Editing a nanobody against a DUF302 domain-containing protein

The target, a DUF302 domain-containing protein from unclassified Flavobacteriales (possibly one domain of it): MYYIEKNVNMPIEKADEKVREALKEVGFGIITEIDMQATLKKKIDKDIKPYKILGACNPNFAYQAIQEEEKIGIMLPCNVPLIDNGDGTTNVAVMNPVTALSIVGNDKIIPFAEEVKVLLEKALNSL

The starting binder, a nanobody: QVQLVESGGGLVQAGGSLRLSCTASGRTSSLDIVAWFRQAPGKERDRVSAINLKVDVTWYHDSVKGRFTISRDNAKNTVYLQMNSLKPEDTAVYYCAASTDNIAVREEFYDYWGQGTQVTVSS

In silico complex, binder last:
């Protein structure tokens, strides 16, 4: 599966705070975000449930990955959707780096993807 | 400012076990990752296993998963590599290495290295 996920028993605003803290503990900072609900309402006047995408970055991974695969930025940052389930809980998902980065076709990237996956799993499990 | 000393290498029959130790001294609080690398004759040096000391997360190369276990004893500033079900292809010089980076895969991102310890697995 191209993602790993966890449902958390809290509204999306609280989940946002907890996810940022959990990612920071494993070395990932949030460098961008997209409020998809607001974007679709503004751009095409369509309503969806709350949906936010966080862009998580570990600078040591990014630096080393770019040295091995210059165009790896197509696959960066690690996107983390937060999705309101509509029942007071929130789904937190993140890219599975092993699955997602395997399409790059560069074996030197796989060990980096494996290490990032372990860190991201640690973060999700701490929620 | 950090010194690493390996021990525990030796000769063992296939199917046997060894435990390698890596004891760190100096400014060890700056270390994020300790890893074991190995280099077989005529081969490049490869990372076998690693532990992130700050978040307590481990990594294993596919060739050793299920057979090797990395662990630590913080009181002794020591990291261990328990090697079970050893095969002749595990024969190599094993090196302990440490990094202050929170992700370090390639050997050039490891700041401190031990001298290495020989592991020989006979058939």
């Amino acid at each position: 599966m191209y993602y790993i996920e966890k449902n958390v028993n809290m509204p999306i605003e609280k989940a946002d705070e907890k996810v940022r803290e959990a990612l920071k503990e494993v070395g990932f900072g949030i460098i961008t975000e997209i409020d998809m609900q607001a974007t679709l309402k503004k751009k095409i006047d369509k309503d969806i449930k709350p949906y936010k995408i966080l862009g998580a970055c570990n600078p040591n991974f990014a630096y080393q990955a770019i040295q091995e695969e210059e165009k790896i930025g197509i696959m960066l940052p690690c996107n983390v959707p937060l999705i309101d389930n509509g029942d007071g809980t929130t789904n937190v998902a993140v890219m599975n780096p092993v699955t997602a980065l395997s399409i790059v076709g560069n074996d030197k990237i796989i060990p980096f993807a494996e290490e990032v996956k372990v860190l991201l799993e640690k973060a999700l499990n701490s929620l | 400012q950090v010194q690493l000393v390996e021990s525990g290498g030796g000769l063992v029959q296939a199917g046997g076990s060894l435990r390698l130790s890596c004891t760190a001294s100096g400014r060890t609080s700056s270390l994020d990752i300790v890893a074991w690398f190995r280099q077989a004759p005529g081969k490049e040096r490869d990372r076998v296993s690693a532990i992130n000391l700050k978040v307590d997360v481990t990594w294993y190369h596919d060739s050793v998963k299920g057979r090797f276990t990395i662990s630590r004893d913080n009181a002794k500033n020591t990291v261990y590599l328990q090697m079970n079900s050893l095969k002749p292809e595990d024969t190599a010089v094993y090196y302990c290495a440490a990094s202050t980076d929170n992700i370090a895969v390639r050997e050039e991102f490891y700041d401190y290295w031990g001298q290495g310890t020989q592991v020989t697995v006979s058939s």

The site is mostly helical, taking in target residues E25, V26, N60, F61, Y63, Q64, Q67, E68, P111, F112, E114, E115, V116, V118, L119 and K122, with G27 and N58 in loops. Numbering is sequential along each chain and follows no antibody scheme.

Structures and effects on binding are all computed from a prediction of the interface, not measured. The starting design, which cannot be placed reliably on the target, is the first running best.

1. What happens when the binder changes from T to S at position 58 in CDR2 and from N to V at position 102 in CDR3? The variant comes out behind in the prediction, so the starting design stays. Neither design settles into a dependable position, which leaves no contacts to explain the result or to separate the edits.

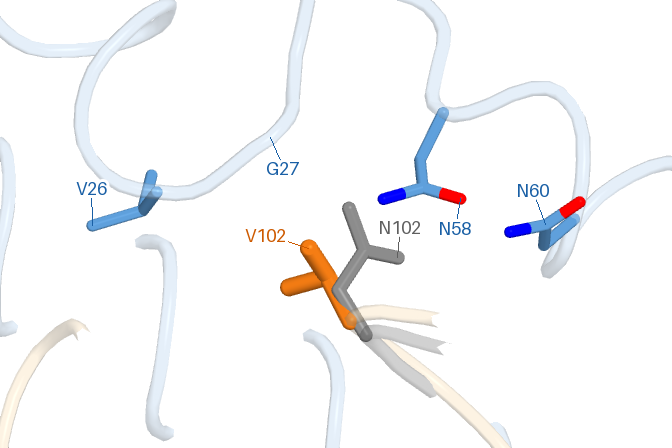
N to V at position 102 near target V26, G27, N58 and N60, with the old side chain gray, the new one orange and the target's residues blue. These views use one predicted model apiece and draw its polar contacts as dashes; the discussion ignores those that don't recur across predictions.

2. How does F to V at position 109, in CDR3, fare? It is expected to enhance affinity, and this variant becomes the running best. The binder now takes up a credible position, with its V109 resting against target Q64. A small branched side chain may fit beside this helix more easily than a ring, although there is no reliable earlier structure for comparison.

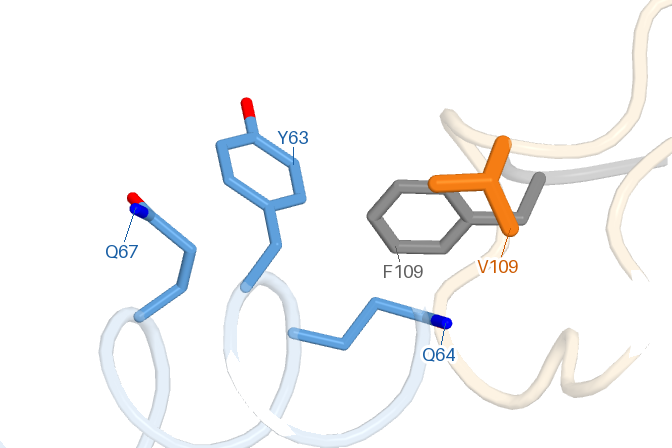
F to V at position 109, with target Y63, Q64 and Q67.

3. What does A to R at position 104, in CDR3, do? The variant falls far behind in the prediction and is dropped. Binder A104 only grazes target Q64 and E115, and with arginine the placement becomes uncertain. A positive charge might seem to suit the nearby glutamate, but there may be too little room for so long a side chain.

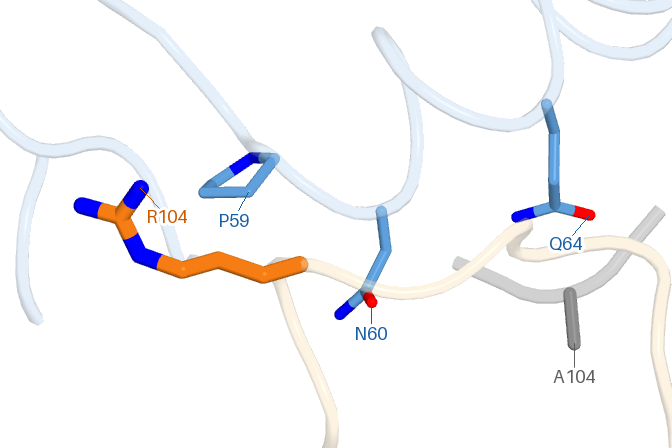
A to R at position 104, laid onto the earlier design's pose, with target P59, N60 and Q64.

4. What follows from V to R at position 55 in CDR2, together with I to W at position 103 in CDR3? Affinity is expected to fall sharply, and neither edit is kept. Binder V55 lies against target V26 and K122, with a backbone hydrogen bond to K122. Binder I103 meets target N58, F61 and L119, with a backbone hydrogen bond to Q64. The variant has no dependable placement. Arginine beside a lysine could be repelled, and tryptophan could be too bulky, but the blame cannot be divided.

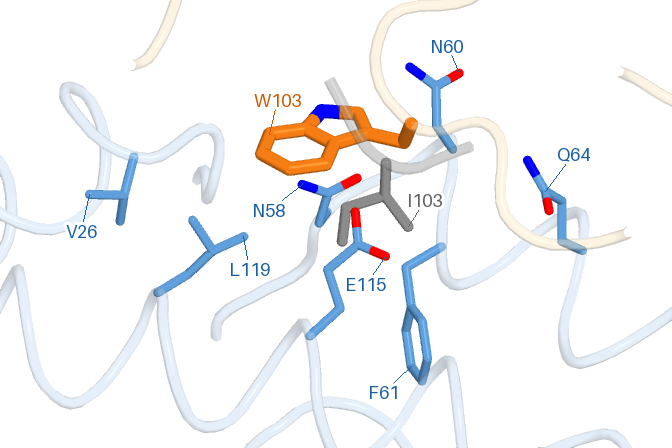
I to W at position 103, with target N58, F61, Q64 and L119 among the residues drawn.

5. How does the binder respond to I to Q at position 103? It comes out far behind in the prediction, and isoleucine stays. The old side chain sits against the nonpolar F61 and L119 of the target, while the glutamine variant cannot be positioned with confidence. A polar amide is probably a poor partner for this greasy patch.

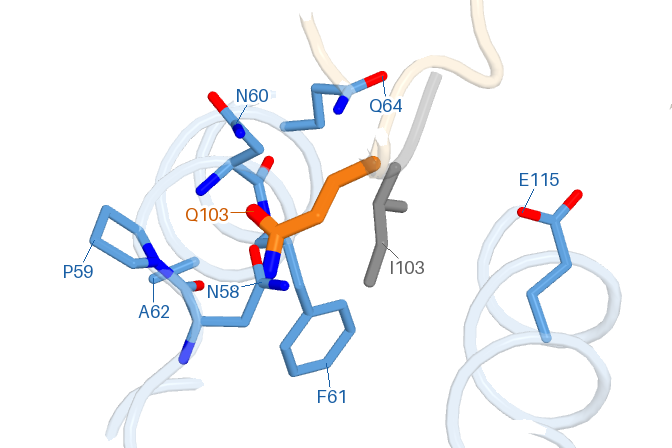
I to Q at position 103, laid onto the earlier design's pose, with target N58, N60, F61 and Q64.

6. What is the effect of R to K at position 106, in CDR3? The edit is expected to reduce affinity and is set aside. Binder R106 lies along target Q64, Q67, E68 and F112, forming a salt bridge with E68 and a backbone hydrogen bond to Q64. Lysine keeps the charge, yet the placement becomes unreliable, suggesting that positive charge alone is not enough here.

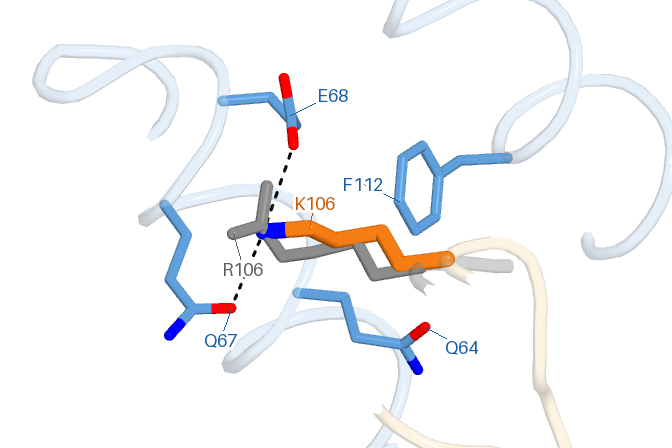
R to K at position 106, with target Q64, Q67, E68 and F112.

7. Where does I to S at position 103 leave the design? It ends up far behind in the prediction, so the running best stands. Isoleucine's contacts with target N58, F61 and L119 give way to an uncertain placement. Serine is both small and polar, and likely leaves the nonpolar patch uncovered.

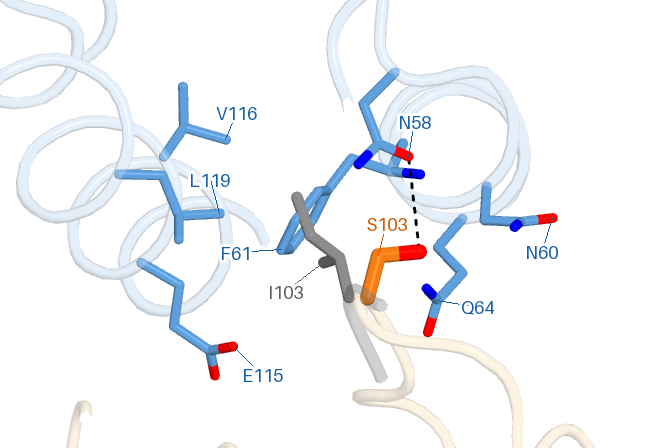
I to S at position 103, with target N58, F61, Q64 and L119 among the residues drawn.

8. What comes of A to G at position 104? Affinity is expected to drop, and alanine is retained. Binder A104 only brushes target Q64 and E115, yet without its methyl group no firm placement emerges. Such light contact explains little, though glycine may make the loop too flexible.

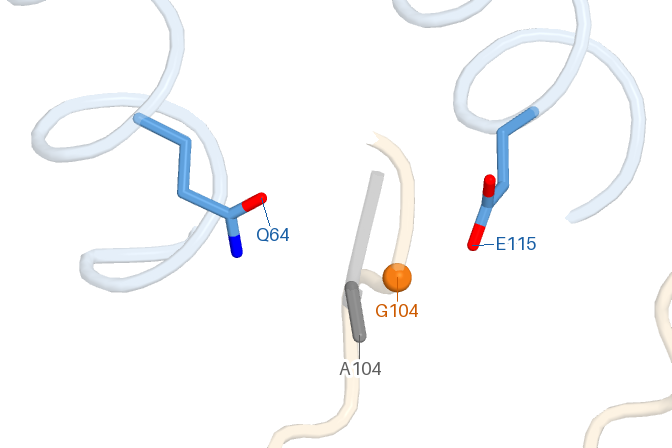
A to G at position 104, with target Q64 and E115.

9. How does V to H at position 109 compare? This variant trails in the prediction and is discarded. Binder V109 leans on target Q64, whereas histidine leaves the binder without a reliable position. Both rings seen here, phenylalanine and histidine, do less well than valine, which suggests a preference for a compact side chain.

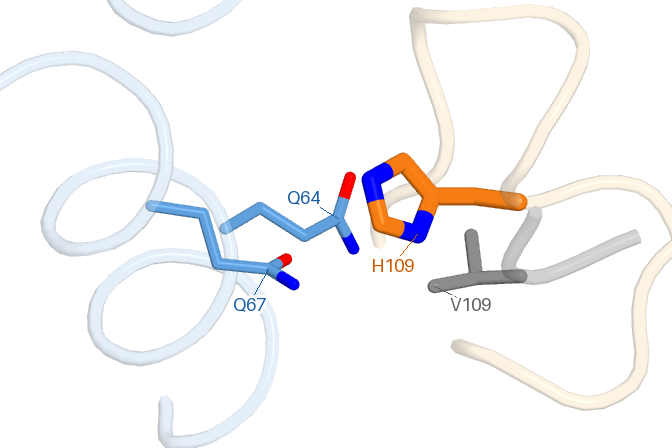
V to H at position 109, with target Q64 and Q67.

10. What happens with A to V at position 104? A large reduction in affinity is expected, so the edit is not carried forward. Alanine's faint contact with target Q64 and E115 is replaced by an uncertain placement. Even a modest increase in size seems unwelcome, perhaps because a branched side chain crowds the interface or bends the loop differently.

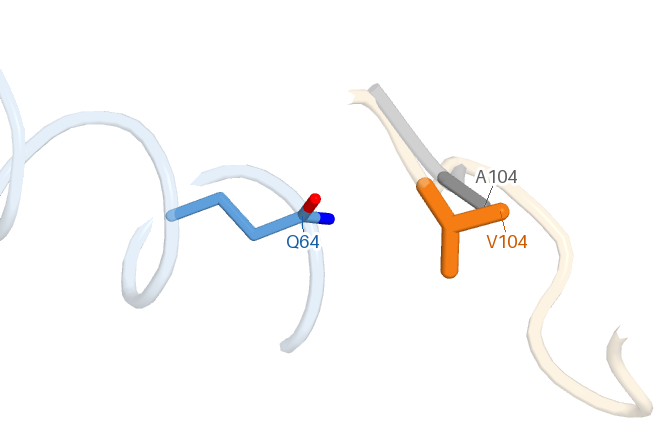
A to V at position 104, with target Q64.

11. What results from V to A at position 55, combined with D to E at position 101 in CDR3? The pair comes out far behind in the prediction, and both edits are dropped. In the running best, binder V55 meets target V26 and K122, and binder D101 touches target N60. The variant cannot be placed dependably. Less nonpolar contact at 55 or a longer acidic side chain at 101 could be responsible.

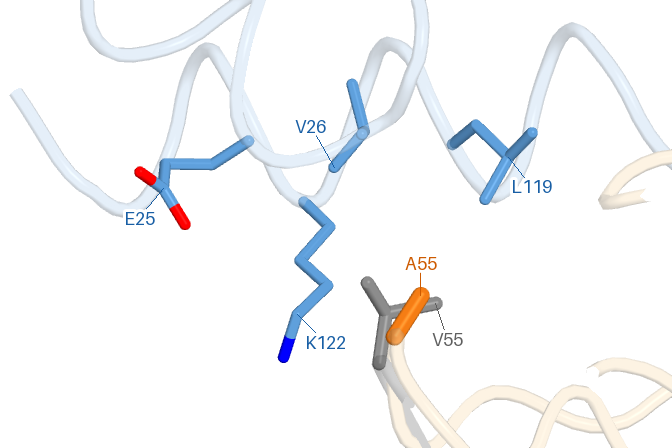
V to A at position 55, with target E25, V26, L119 and K122.

12. What does I to F at position 103 bring? The variant comes out ahead in the prediction and becomes the running best. Binder F103 keeps the contacts with target F61 and L119 and the backbone hydrogen bond to Q64. It gives up N58 but reaches target N60, F112, E115 and V116. The flat nonpolar ring appears to fill the space between the helices more fully than isoleucine does.

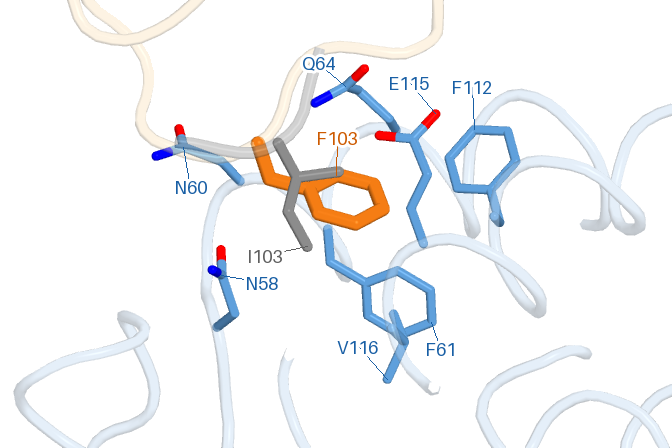
I to F at position 103, with target N60, F61, Q64, F112, E115 and V116 among the residues drawn.

13. How do W to R at position 59 in CDR2 and R to G at position 106 fare together? They are expected to reduce affinity greatly, and neither is kept. Binder W59 rests on target P111 and E115 and hydrogen-bonds to E114. Arginine there forms a salt bridge with E114 and touches E115 and V118, but leaves P111. Binder G106 merely grazes target Q64, losing the backbone hydrogen bond and the contacts with Q67, E68 and F112. Binder K65 also loses its salt bridge to target E114, and binder V105 its contact with target P111. The new salt bridge apparently cannot offset these losses, though neither edit is tested alone.

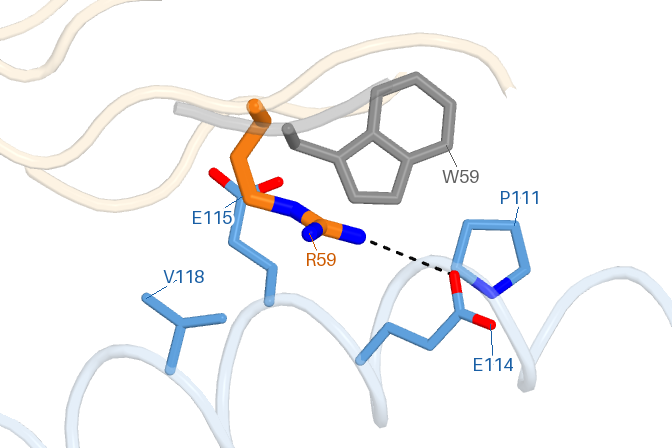
W to R at position 59, with target P111, E114, E115 and V118.

14. What is the outcome of A to S at position 104? The prediction puts it far behind, and alanine stays. Binder A104 now just skims target Q64, yet adding a hydroxyl makes the placement unreliable. The contacts do not explain so large an effect, but the position may be both cramped and unsuited to a polar group.

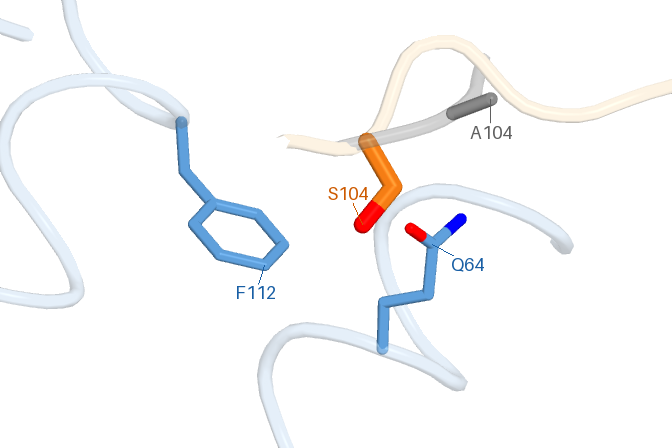
A to S at position 104, laid onto the earlier design's pose, with target Q64 and F112.

15. How does N to Y at position 102 turn out? Affinity is expected to decline steeply, so the running best is unchanged. Binder N102 hydrogen-bonds to target N58 and N60, while the tyrosine variant finds no dependable position. A short amide can both donate and accept hydrogen bonds with these asparagines, in an arrangement that a bulky ring probably cannot reproduce.

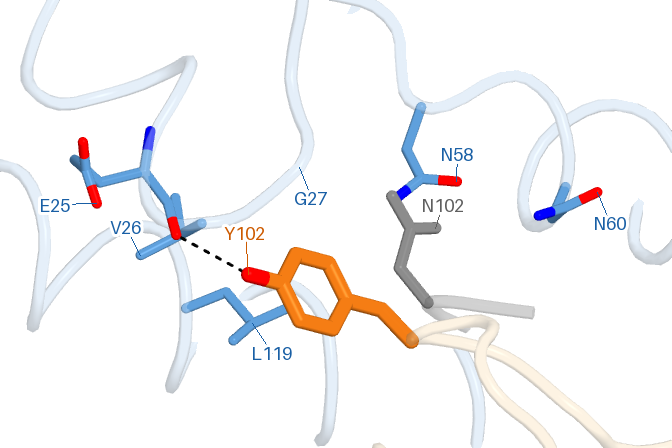
N to Y at position 102, with target V26, G27, N58 and N60 among the residues drawn.

16. What follows from A to T at position 104 alongside R to K at position 106? The variant lands far behind in the prediction and is discarded. Binder A104's light touch on target Q64 and binder R106's contacts with target Q64, Q67, E68 and F112 give way to an uncertain placement. Lysine alone fell behind earlier, as did threonine's relatives valine and serine, so both edits may contribute.

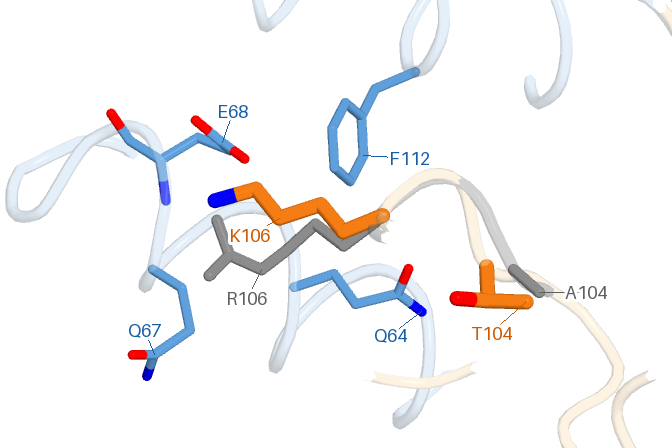
R to K at position 106 with A to T at position 104, laid onto the earlier design's pose, with target Q64, Q67, E68 and F112.

17. What happens with D to A at position 101 and R to L at position 106? Together they are expected to enhance affinity, and the variant becomes the running best. Binder A101 touches target N60, as aspartate did. Binder L106 loses the salt bridge with target E68 but keeps the backbone hydrogen bond to Q64 and the contacts with Q64, Q67, E68 and F112. Binder E108 gains a hydrogen bond to target Y63. Leucine may suit the surface beside F112, and removing aspartate may ease the approach to an acidic site, but neither edit can take the credit alone.

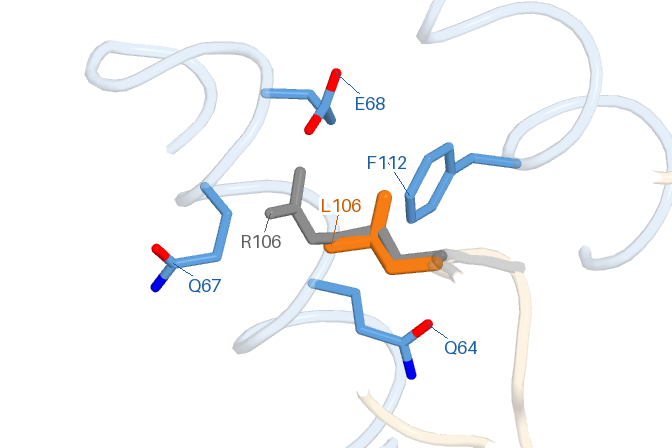
R to L at position 106, with target Q64, Q67, E68 and F112.

18. What does F to W at position 103 do? It comes out far behind in the prediction, and phenylalanine is retained. Binder W103 meets the same target residues, N60, F61, F112, E115, V116 and L119, and keeps the backbone hydrogen bond to Q64. Binder V57 even gains contact with target L119. These contacts do not account for the result, although the larger ring may fit with some strain.

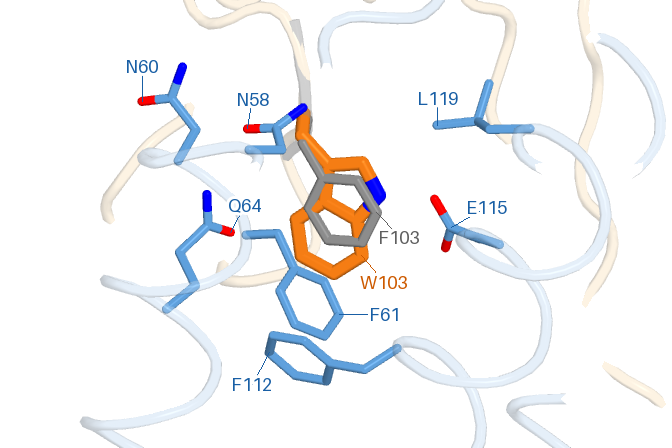
F to W at position 103, with target N60, F61, Q64, F112, E115 and L119 among the residues drawn.

The best design overall is variant 17: QVQLVESGGGLVQAGGSLRLSCTASGRTSSLDIVAWFRQAPGKERDRVSAINLKVDVTWYHDSVKGRFTISRDNAKNTVYLQMNSLKPEDTAVYYCAASTANFAVLEEVYDYWGQGTQVTVSS

It carries D to A at position 101, I to F at position 103, R to L at position 106 and F to V at position 109. It comes out far ahead of the starting design in the prediction, and its modelled interface is moderately confident.

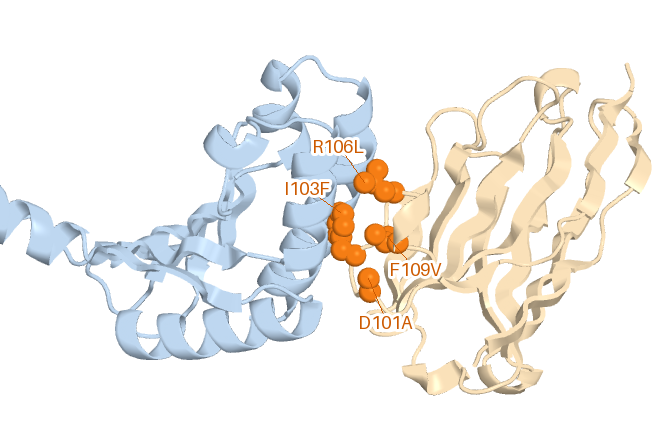
The whole final complex, with the target pale blue, the binder pale orange and the side chains that differ from the start as orange spheres.

For this target, the predictions favor a CDR3 that sets phenylalanine at binder position 103 into the nonpolar patch of target F61, F112, V116 and L119, while the backbone at binder positions 103, 105 and 106 hydrogen-bonds to target Q64. Around that anchor, they favor asparagine at binder position 102 for target N58 and N60, alanine at 104 and compact valine at 109. Alanine at 101 and leucine at 106 are favored as a pair, so a salt bridge to target E68 appears dispensable.

Outside CDR3, binder V55 meets target V26 and K122, binder V57 meets target V118, and binder W59 covers target P111 and E115. The binder's framework residues R47 and K65 form salt bridges with target E115 and E114, respectively, while binder D62 sits near the like charge of E114. None of these positions is edited alone, so their individual importance is less certain.

The predictions argue against polar side chains or tryptophan at binder position 103, any of the tested replacements for alanine at 104, tyrosine at 102, lysine at 106 and rings at 109. Overall, they favor closely fitted nonpolar side chains and preserved hydrogen bonds over added bulk or charge.